A lone phenylalanine, set in a helix among acidic and amide side chains, is the most distinctive residue of this site on a DUF488 domain-containing protein from Alphaproteobacteria.

The target: MSAPDLFTIGYQGTTSAHLLAALREAGVAHVLDIRAVPQSRKPGFSKTLLGGSLAEIGIGYTHLRGLGTPKPGRDAARSGKAALMHEIFTAHMRTPEAQFDLQQARALTAAAPCCLLCFERDHTQCHREIVAGLLGGTVRHLVAEAA

The starting design, a 94-residue minibinder: QEEEEIPEEIKQLVYQLQQLQDKIQDAAEKGASPSEMEKLVEAAIKIAEKIIEKVEEERKKNGGKNRRYTNLYRYAKFLKSFLKQFLKLVKRQQ

In silico complex, binder last:
Amino acid sequence: MSAPDLFTIGYQGTTSAHLLAALREAGVAHVLDIRAVPQSRKPGFSKTLLGGSLAEIGIGYTHLRGLGTPKPGRDAARSGKAALMHEIFTAHMRTPEAQFDLQQARALTAAAPCCLLCFERDHTQCHREIVAGLLGGTVRHLVAEAA
Amino acid sequence: QEEEEIPEEIKQLVYQLQQLQDKIQDAAEKGASPSEMEKLVEAAIKIAEKIIEKVEEERKKNGGKNRRYTNLYRYAKFLKSFLKQFLKLVKRQQ
């Protein structure tokens, strides 16, 4: 009967409707958007539209830009160099802006069921796994229905 | 007719709070003065308070059982408390 301490989700290959359904079914109360660049050509996933859609179903939204992967790390991920992305993102997490947002994430996850959001469908290909590890506790990686 | 939908006024307040959170994060990253940070944090607290008030009004109308309002209430109460603690830290920098 225990819920996890944290959820994560990626929106690659899904629709806004399917992602929202997955969040609602899981009982997510608040989405933590950890994208460095919160704009998307996929319908509904740009920050403003995503935040509005979540508000309509009563789910909170906070964009934590400091928990996003810097450009060199994003380039490494796109090239399939997960170990390099890990190294770059780990170094980024030592910066003040990343630490400030990590503290905000800790406070939010302690108060409500939160879900980390980023692009990659496979959590092992995304920095969200590192962020989840830094937050600690049990994690459930959600997978929204494919488009 | 969509009684389960969040009222537009509350959605706009949630959007405003999200925008203020962004500004606070930007200000922290850029090393804004304590006075500038104080103004942003105080504005965010006021919006969180308005959300709490409006959600309480809607929960009273709906008999208090809509999960969406419960989630929004919890979020706004938490963020208000967090921002008030942060405000104390900002004021000590002056």

Every structure and every change in binding here is predicted, not measured. Each variant makes swaps in the binder and is compared with the baseline, the best design so far. The first baseline is the starting design, which has no reliable placement on the target.

Do Lys11Glu and Arg68Phe together strengthen or weaken the complex?

Result: They are predicted to weaken it. The swaps reverse a charge in the binder's helix 1 and replace a charge in helix 3 with an aromatic ring. Neither design docks convincingly, so contacts cannot explain the decline. The baseline stays.

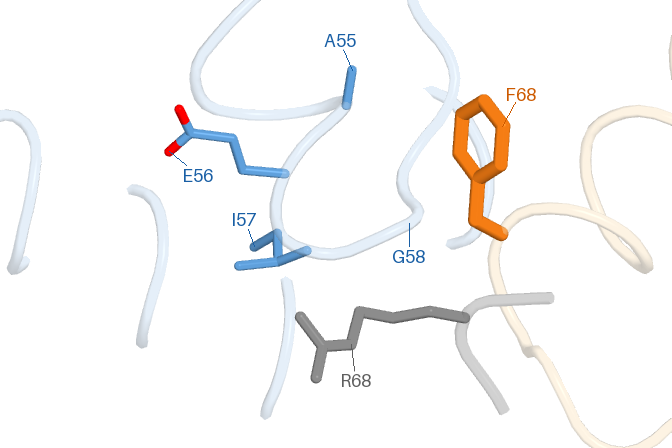
Arg68Phe near target Ala55, Glu56, Ile57 and Gly58, with the old side chain gray, the new one orange and target residues blue. The close-ups each come from a single predicted structure, whose polar contacts are dashed; the text counts only contacts that most of the models share.

Suppose someone swapped in Gln25Leu. Would that be an upgrade?

Result: No, a predicted downgrade. Leucine removes a hydrogen-bonding amide from helix 1, but with the binder's placement still uncertain, no particular lost bond can be blamed. Gln25 is kept.

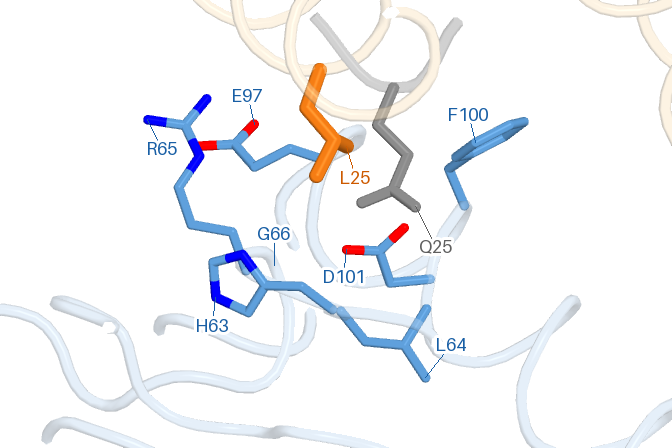
Gln25Leu near target His63, Arg65, Glu97, Phe100 and Asp101.

What's the verdict on Gln21Ser with Phe78Ile?

Result: Neutral, with predicted binding about the same. A polar side chain shortens in helix 1 and a hydrophobic one shrinks in helix 3. The binder remains unsettled, so the tie says little about either position, and neither swap is adopted.

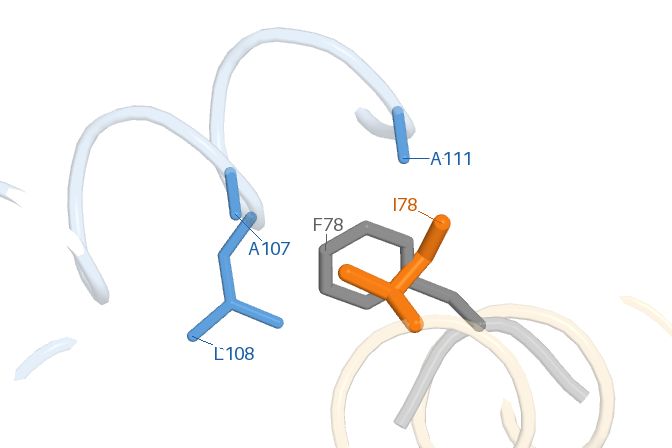
Phe78Ile near target Ala107, Leu108 and Ala111.

How would you characterise the impact of Tyr75Lys on the bound state?

Result: The modelled bound state is destabilised. A flexible, positive side chain replaces an aromatic ring in helix 3, and again there are no dependable contacts to interpret. The starting design remains the baseline.

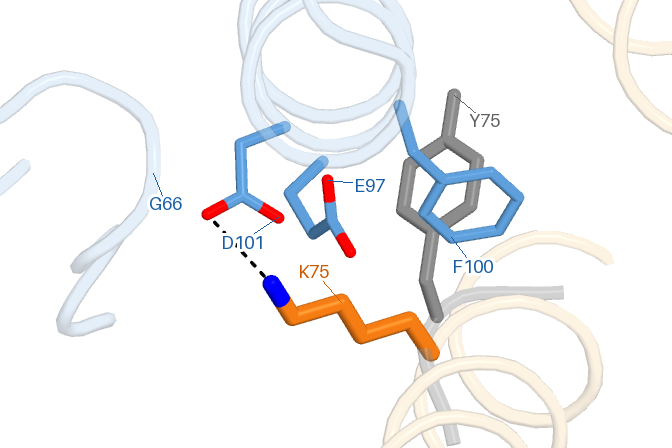
Tyr75Lys near target Gly66, Glu97, Phe100 and Asp101, with the old binder laid onto the new pose.

Do Glu5Pro and Val14Gln together strengthen or weaken the complex?

Result: They strengthen it greatly in the prediction, and the binder now takes up a recognisable position. Pro5, in its opening loop, grazes target Glu56, while Gln14, in helix 1, brushes target Ala55. Such light touches hardly explain so large a gain. Proline may stiffen the loop, or losing glutamate may ease repulsion from target Glu56, but the two swaps cannot be separated. Both enter the baseline.

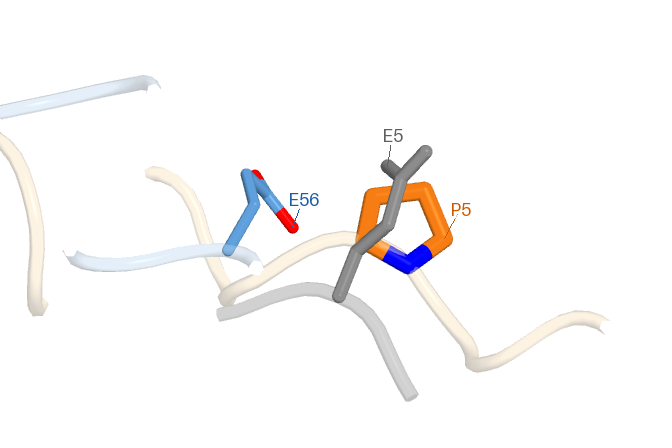
Glu5Pro beside target Glu56, with the old binder laid onto the new pose.

Suppose someone swapped in Ile6Phe. Would that be an upgrade?

Result: Yes, a predicted upgrade. In the opening loop, Ile6 rests against target Glu56 and hydrogen-bonds to it through the backbone. Phe6 instead makes a backbone-to-backbone hydrogen bond with target Ala55 and lies across Ala55, Gly58 and Ile59. A flat ring plausibly suits this patch because alanine and glycine leave the backbone accessible.

Nearby, binder Glu3 gains a salt bridge to target Arg24, and Pro5 settles against target Glu56. Binder Gln25, Asn71 and Tyr75 lose hydrogen bonds, yet the balance is favourable, and Phe6 joins the baseline.

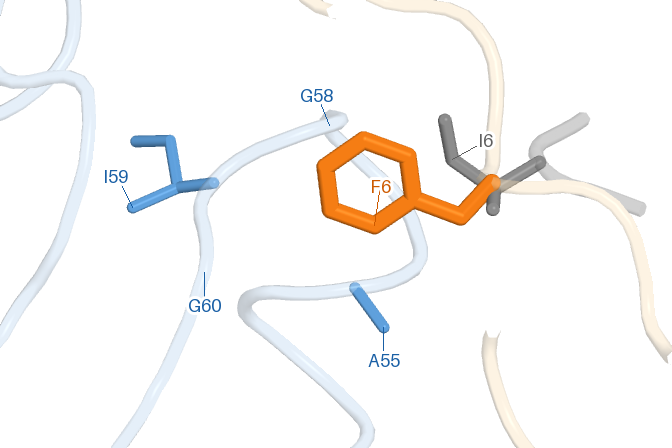
Ile6Phe against target Ala55, Gly58, Ile59 and Gly60.

What's the verdict on Phe6Ile with Phe82His?

Result: Strongly unfavourable, with much weaker predicted binding. Ile6 keeps its backbone bond and contact with target Ala55 but misses Gly58 and Ile59. In helix 3, Phe82 lies against target Phe100, Gln103 and Gln104, whereas the smaller, more polar histidine reaches only Gln103. Binder Arg67 and Arg74 also lose hydrogen bonds to the target backbone, and Phe78 leaves target Ala107. Isoleucine has already fared worse at position 6, so histidine's share of the damage is unclear. Both phenylalanines stay.

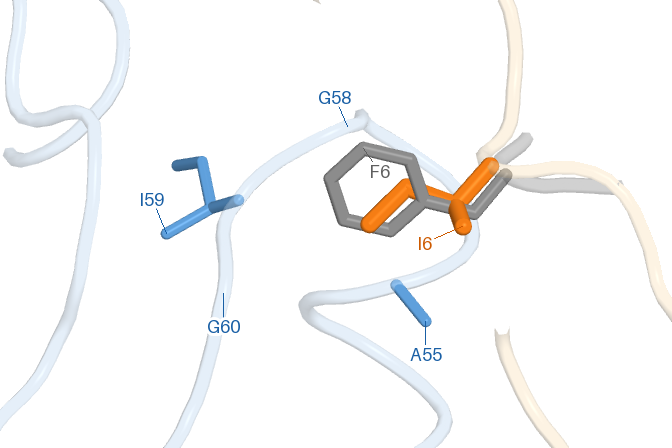
Phe6Ile against target Ala55, Gly58, Ile59 and Gly60.

How would you characterise the impact of Phe6Trp with Asp22Ser on the bound state?

Result: It is predicted to be severely destabilised. The baseline has Phe6 on the patch around target Gly58 and Asp22, in helix 1, salt-bridged to target Lys47. The variant has no trustworthy placement at all. Tryptophan may be too bulky, and serine cannot supply the negative charge, so either could be responsible. Neither is kept.

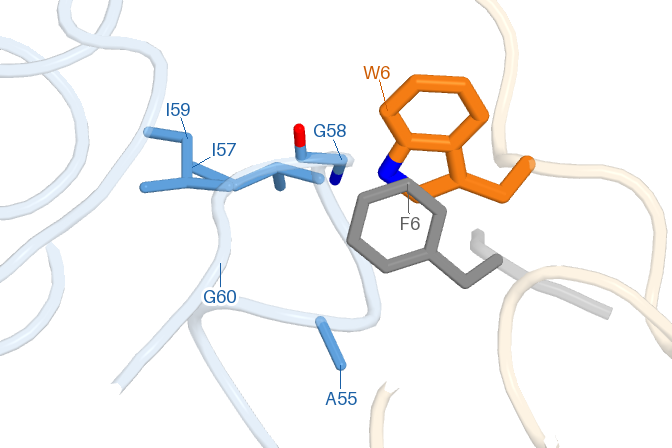
Phe6Trp near target Ala55, Ile57, Gly58, Ile59 and Gly60.

Does Ile24Tyr strengthen or weaken the complex?

Result: It weakens the modelled complex sharply. Both side chains reach from helix 1 to target Phe100, so the ring finds no new partner. Meanwhile, distant binder Phe6 loses its backbone bond to target Ala55 and its packing against Ala55 and Ile59. The larger tyrosine may shift the binder enough to lift that loop. Ile24 stays.

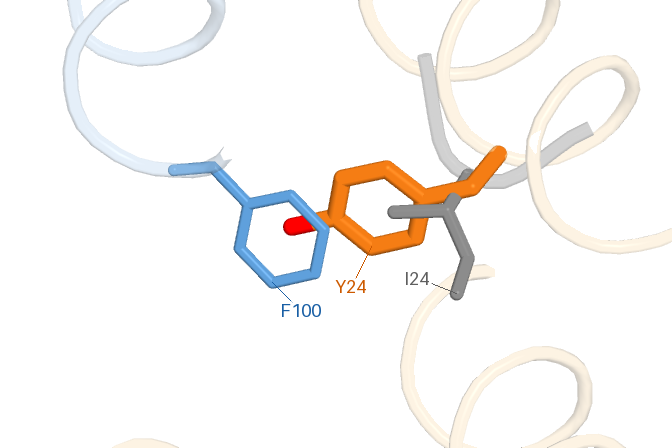
Ile24Tyr beside target Phe100.

Suppose someone swapped in Glu29Leu. Would that be an upgrade?

Result: No, a large predicted downgrade. Glu29, in helix 1, forms a salt bridge with target Arg65 while lying against the like-charged target Glu97. Leucine keeps the Glu97 contact and removes the repulsion, but gives up the bridge. Binder Glu3 also loses its bridge to target Arg24, Ala28 leaves target Glu97, and Arg67 loses its bond to the backbone of target Gly27. The attraction to Arg65 appears to outweigh the unfavourable neighbour, and Glu29 is retained.

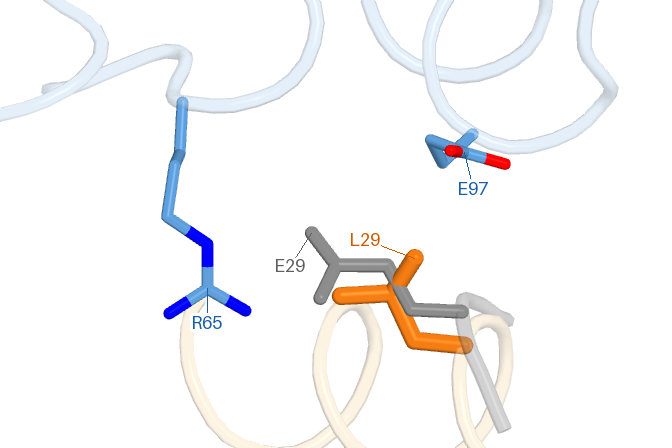
Glu29Leu beside target Arg65 and Glu97.

What's the verdict on Phe6Gln with Phe82Leu?

Result: Very unfavourable, with far weaker computed binding. One ring comes off the patch around target Gly58, the other off target Phe100, Gln103 and Gln104, and the binder no longer docks reliably. Polar glutamine and smaller leucine probably cover these surfaces less well, though their effects cannot be told apart. The baseline stands.

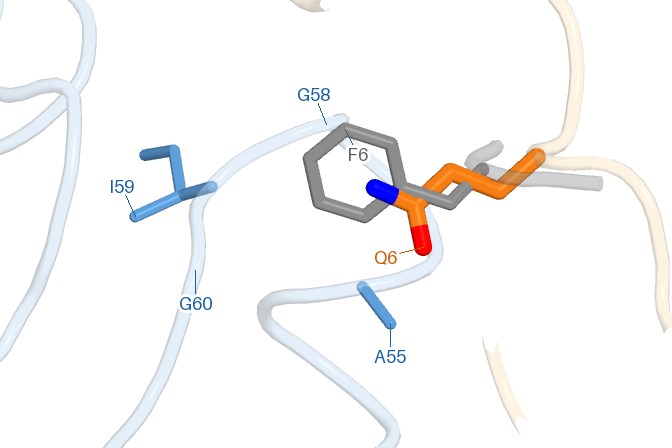
Phe6Gln near target Ala55, Gly58, Ile59 and Gly60, with the variant laid onto the earlier design's pose.

How would you characterise the impact of Tyr75Ile on the bound state?

Result: The modelled bound state is stabilised. Tyr75, in helix 3, touches target His30 and Leu108 and hydrogen-bonds to Thr62. Isoleucine gives up that bond, keeps both other contacts and adds target Ala111 and Ala112. A compact hydrocarbon seems to fit this largely nonpolar spot well enough to repay the lost bond. Ile75 enters the baseline.

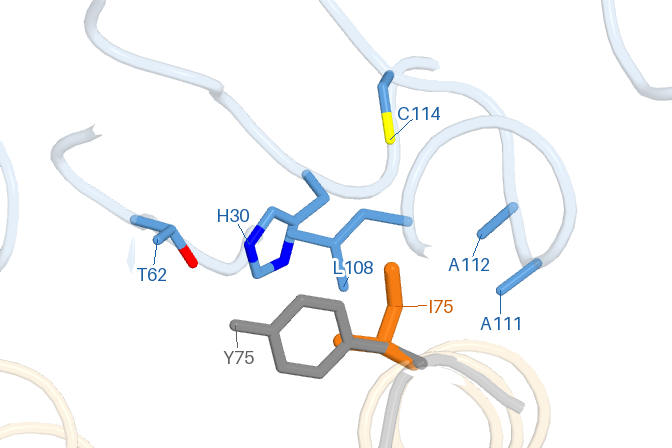
Tyr75Ile among target His30, Thr62, Leu108, Ala111 and Ala112.

Does Leu79Ala strengthen or weaken the complex?

Result: It does neither, as predicted binding is about the same. Leu79, in helix 3, leans on target Gln104, while alanine only skims target Leu108. Leucine's contact with a polar side chain apparently contributes little. With nothing gained, Leu79 stays.

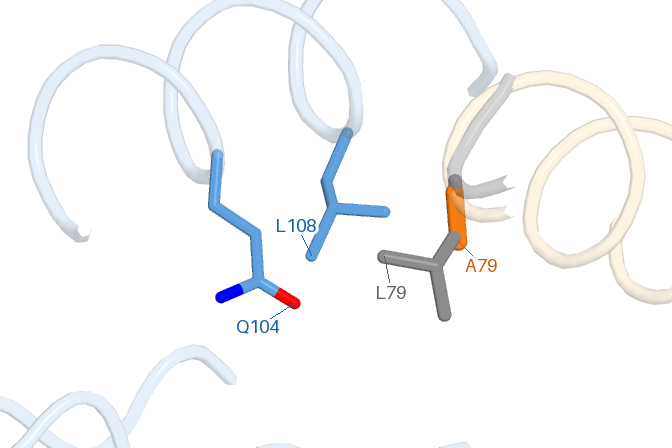
Leu79Ala near target Gln104 and Leu108.

Suppose someone swapped in Gln1Leu and Gln18Leu. Would that be an upgrade?

Result: No, a steep predicted downgrade. Binder position 1 has no lasting target contact in either form. Gln18, in helix 1, lies against target Lys47 and His63 and hydrogen-bonds to the His63 backbone. Leucine cannot make that bond and sits instead against target Gly51 and Tyr61 as the binder shifts.

Binder Tyr15 gains contact with target Gly52, and Gln25 bonds to target His63, but Pro5 leaves target Glu56 and Phe6 loses its hold on target Ala55. Position 18 is the likelier cause, although it is not tested alone. Both swaps are dropped.

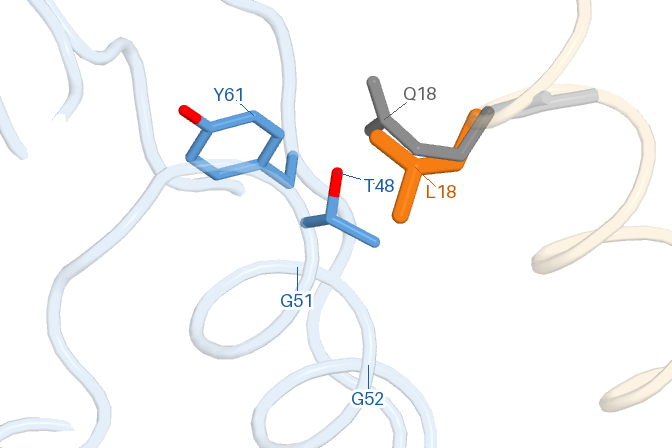
Gln18Leu near target Thr48, Gly51, Gly52 and Tyr61, with the old binder laid onto the new pose.

What's the verdict on Phe6Val with Ile24Val?

Result: Unfavourable, with weaker predicted binding. Baseline Phe6 spans target Ala55, Gly58, Ile59 and Gly60 and bonds to the Ala55 backbone, whereas valine merely grazes Ala55 and Gly58. Val24 still touches target Phe100, as isoleucine does. The contacts point to position 6, though a cost at 24 cannot be excluded. The baseline stays.

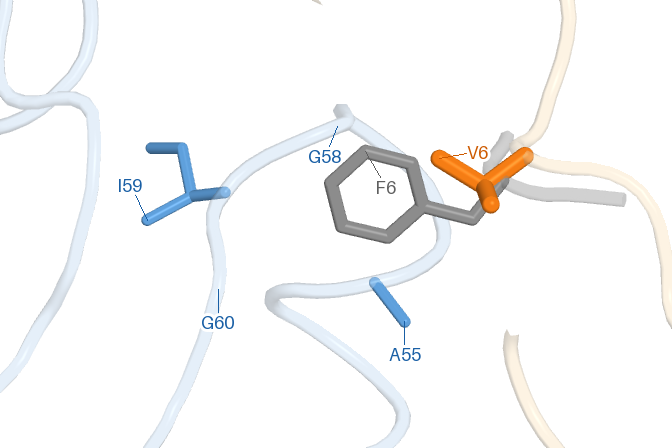
Phe6Val near target Ala55, Gly58, Ile59 and Gly60.

The best design overall carries Glu5Pro, Ile6Phe, Val14Gln and Tyr75Ile. Its interface is confidently modelled, and it is predicted to bind far better than the start.

Its sequence: QEEEPFPEEIKQLQYQLQQLQDKIQDAAEKGASPSEMEKLVEAAIKIAEKIIEKVEEERKKNGGKNRRYTNLYRIAKFLKSFLKQFLKLVKRQQ

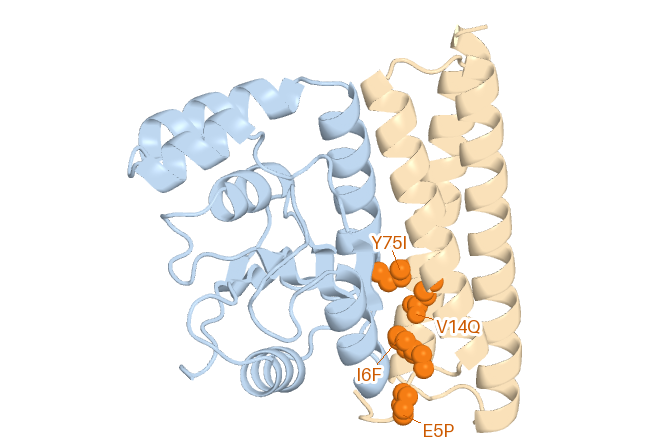
The final complex, with the target pale blue, the binder pale orange and side chains that differ from the start shown as orange spheres.

What does this target want from a binder? In the opening loop, the predictions favour phenylalanine at position 6, covering target Ala55 and Gly58 to Gly60. It beats isoleucine directly, and variants with valine, glutamine or tryptophan all fare worse, though each carries a second swap. Pro5 and Gln14 are favoured as a pair.

Along helix 1, they favour polar partners: an acid at 29 for target Arg65 and, less certainly, an acid at 22 for target Lys47 and glutamine at 18 for the target His63 backbone. The final model also pairs binder Glu3, Lys11 and Asp26 with target Arg24, Glu56 and Arg65 respectively, and Gln21 and Gln25 with target Gln104 and Asp101.

Hydrophobic side chains complete the modelled interface. Binder Ile24, Phe82 and Phe86 gather around target Phe100, Phe78 covers target Ala107, Ala110 and Ala111, and isoleucine outperforms tyrosine at 75. Position 79 tolerates alanine. The predictions argue against a bulky tyrosine at 24, against trading salt bridges or amides on helix 1 for leucine, and against changes that pull Phe6 off its patch.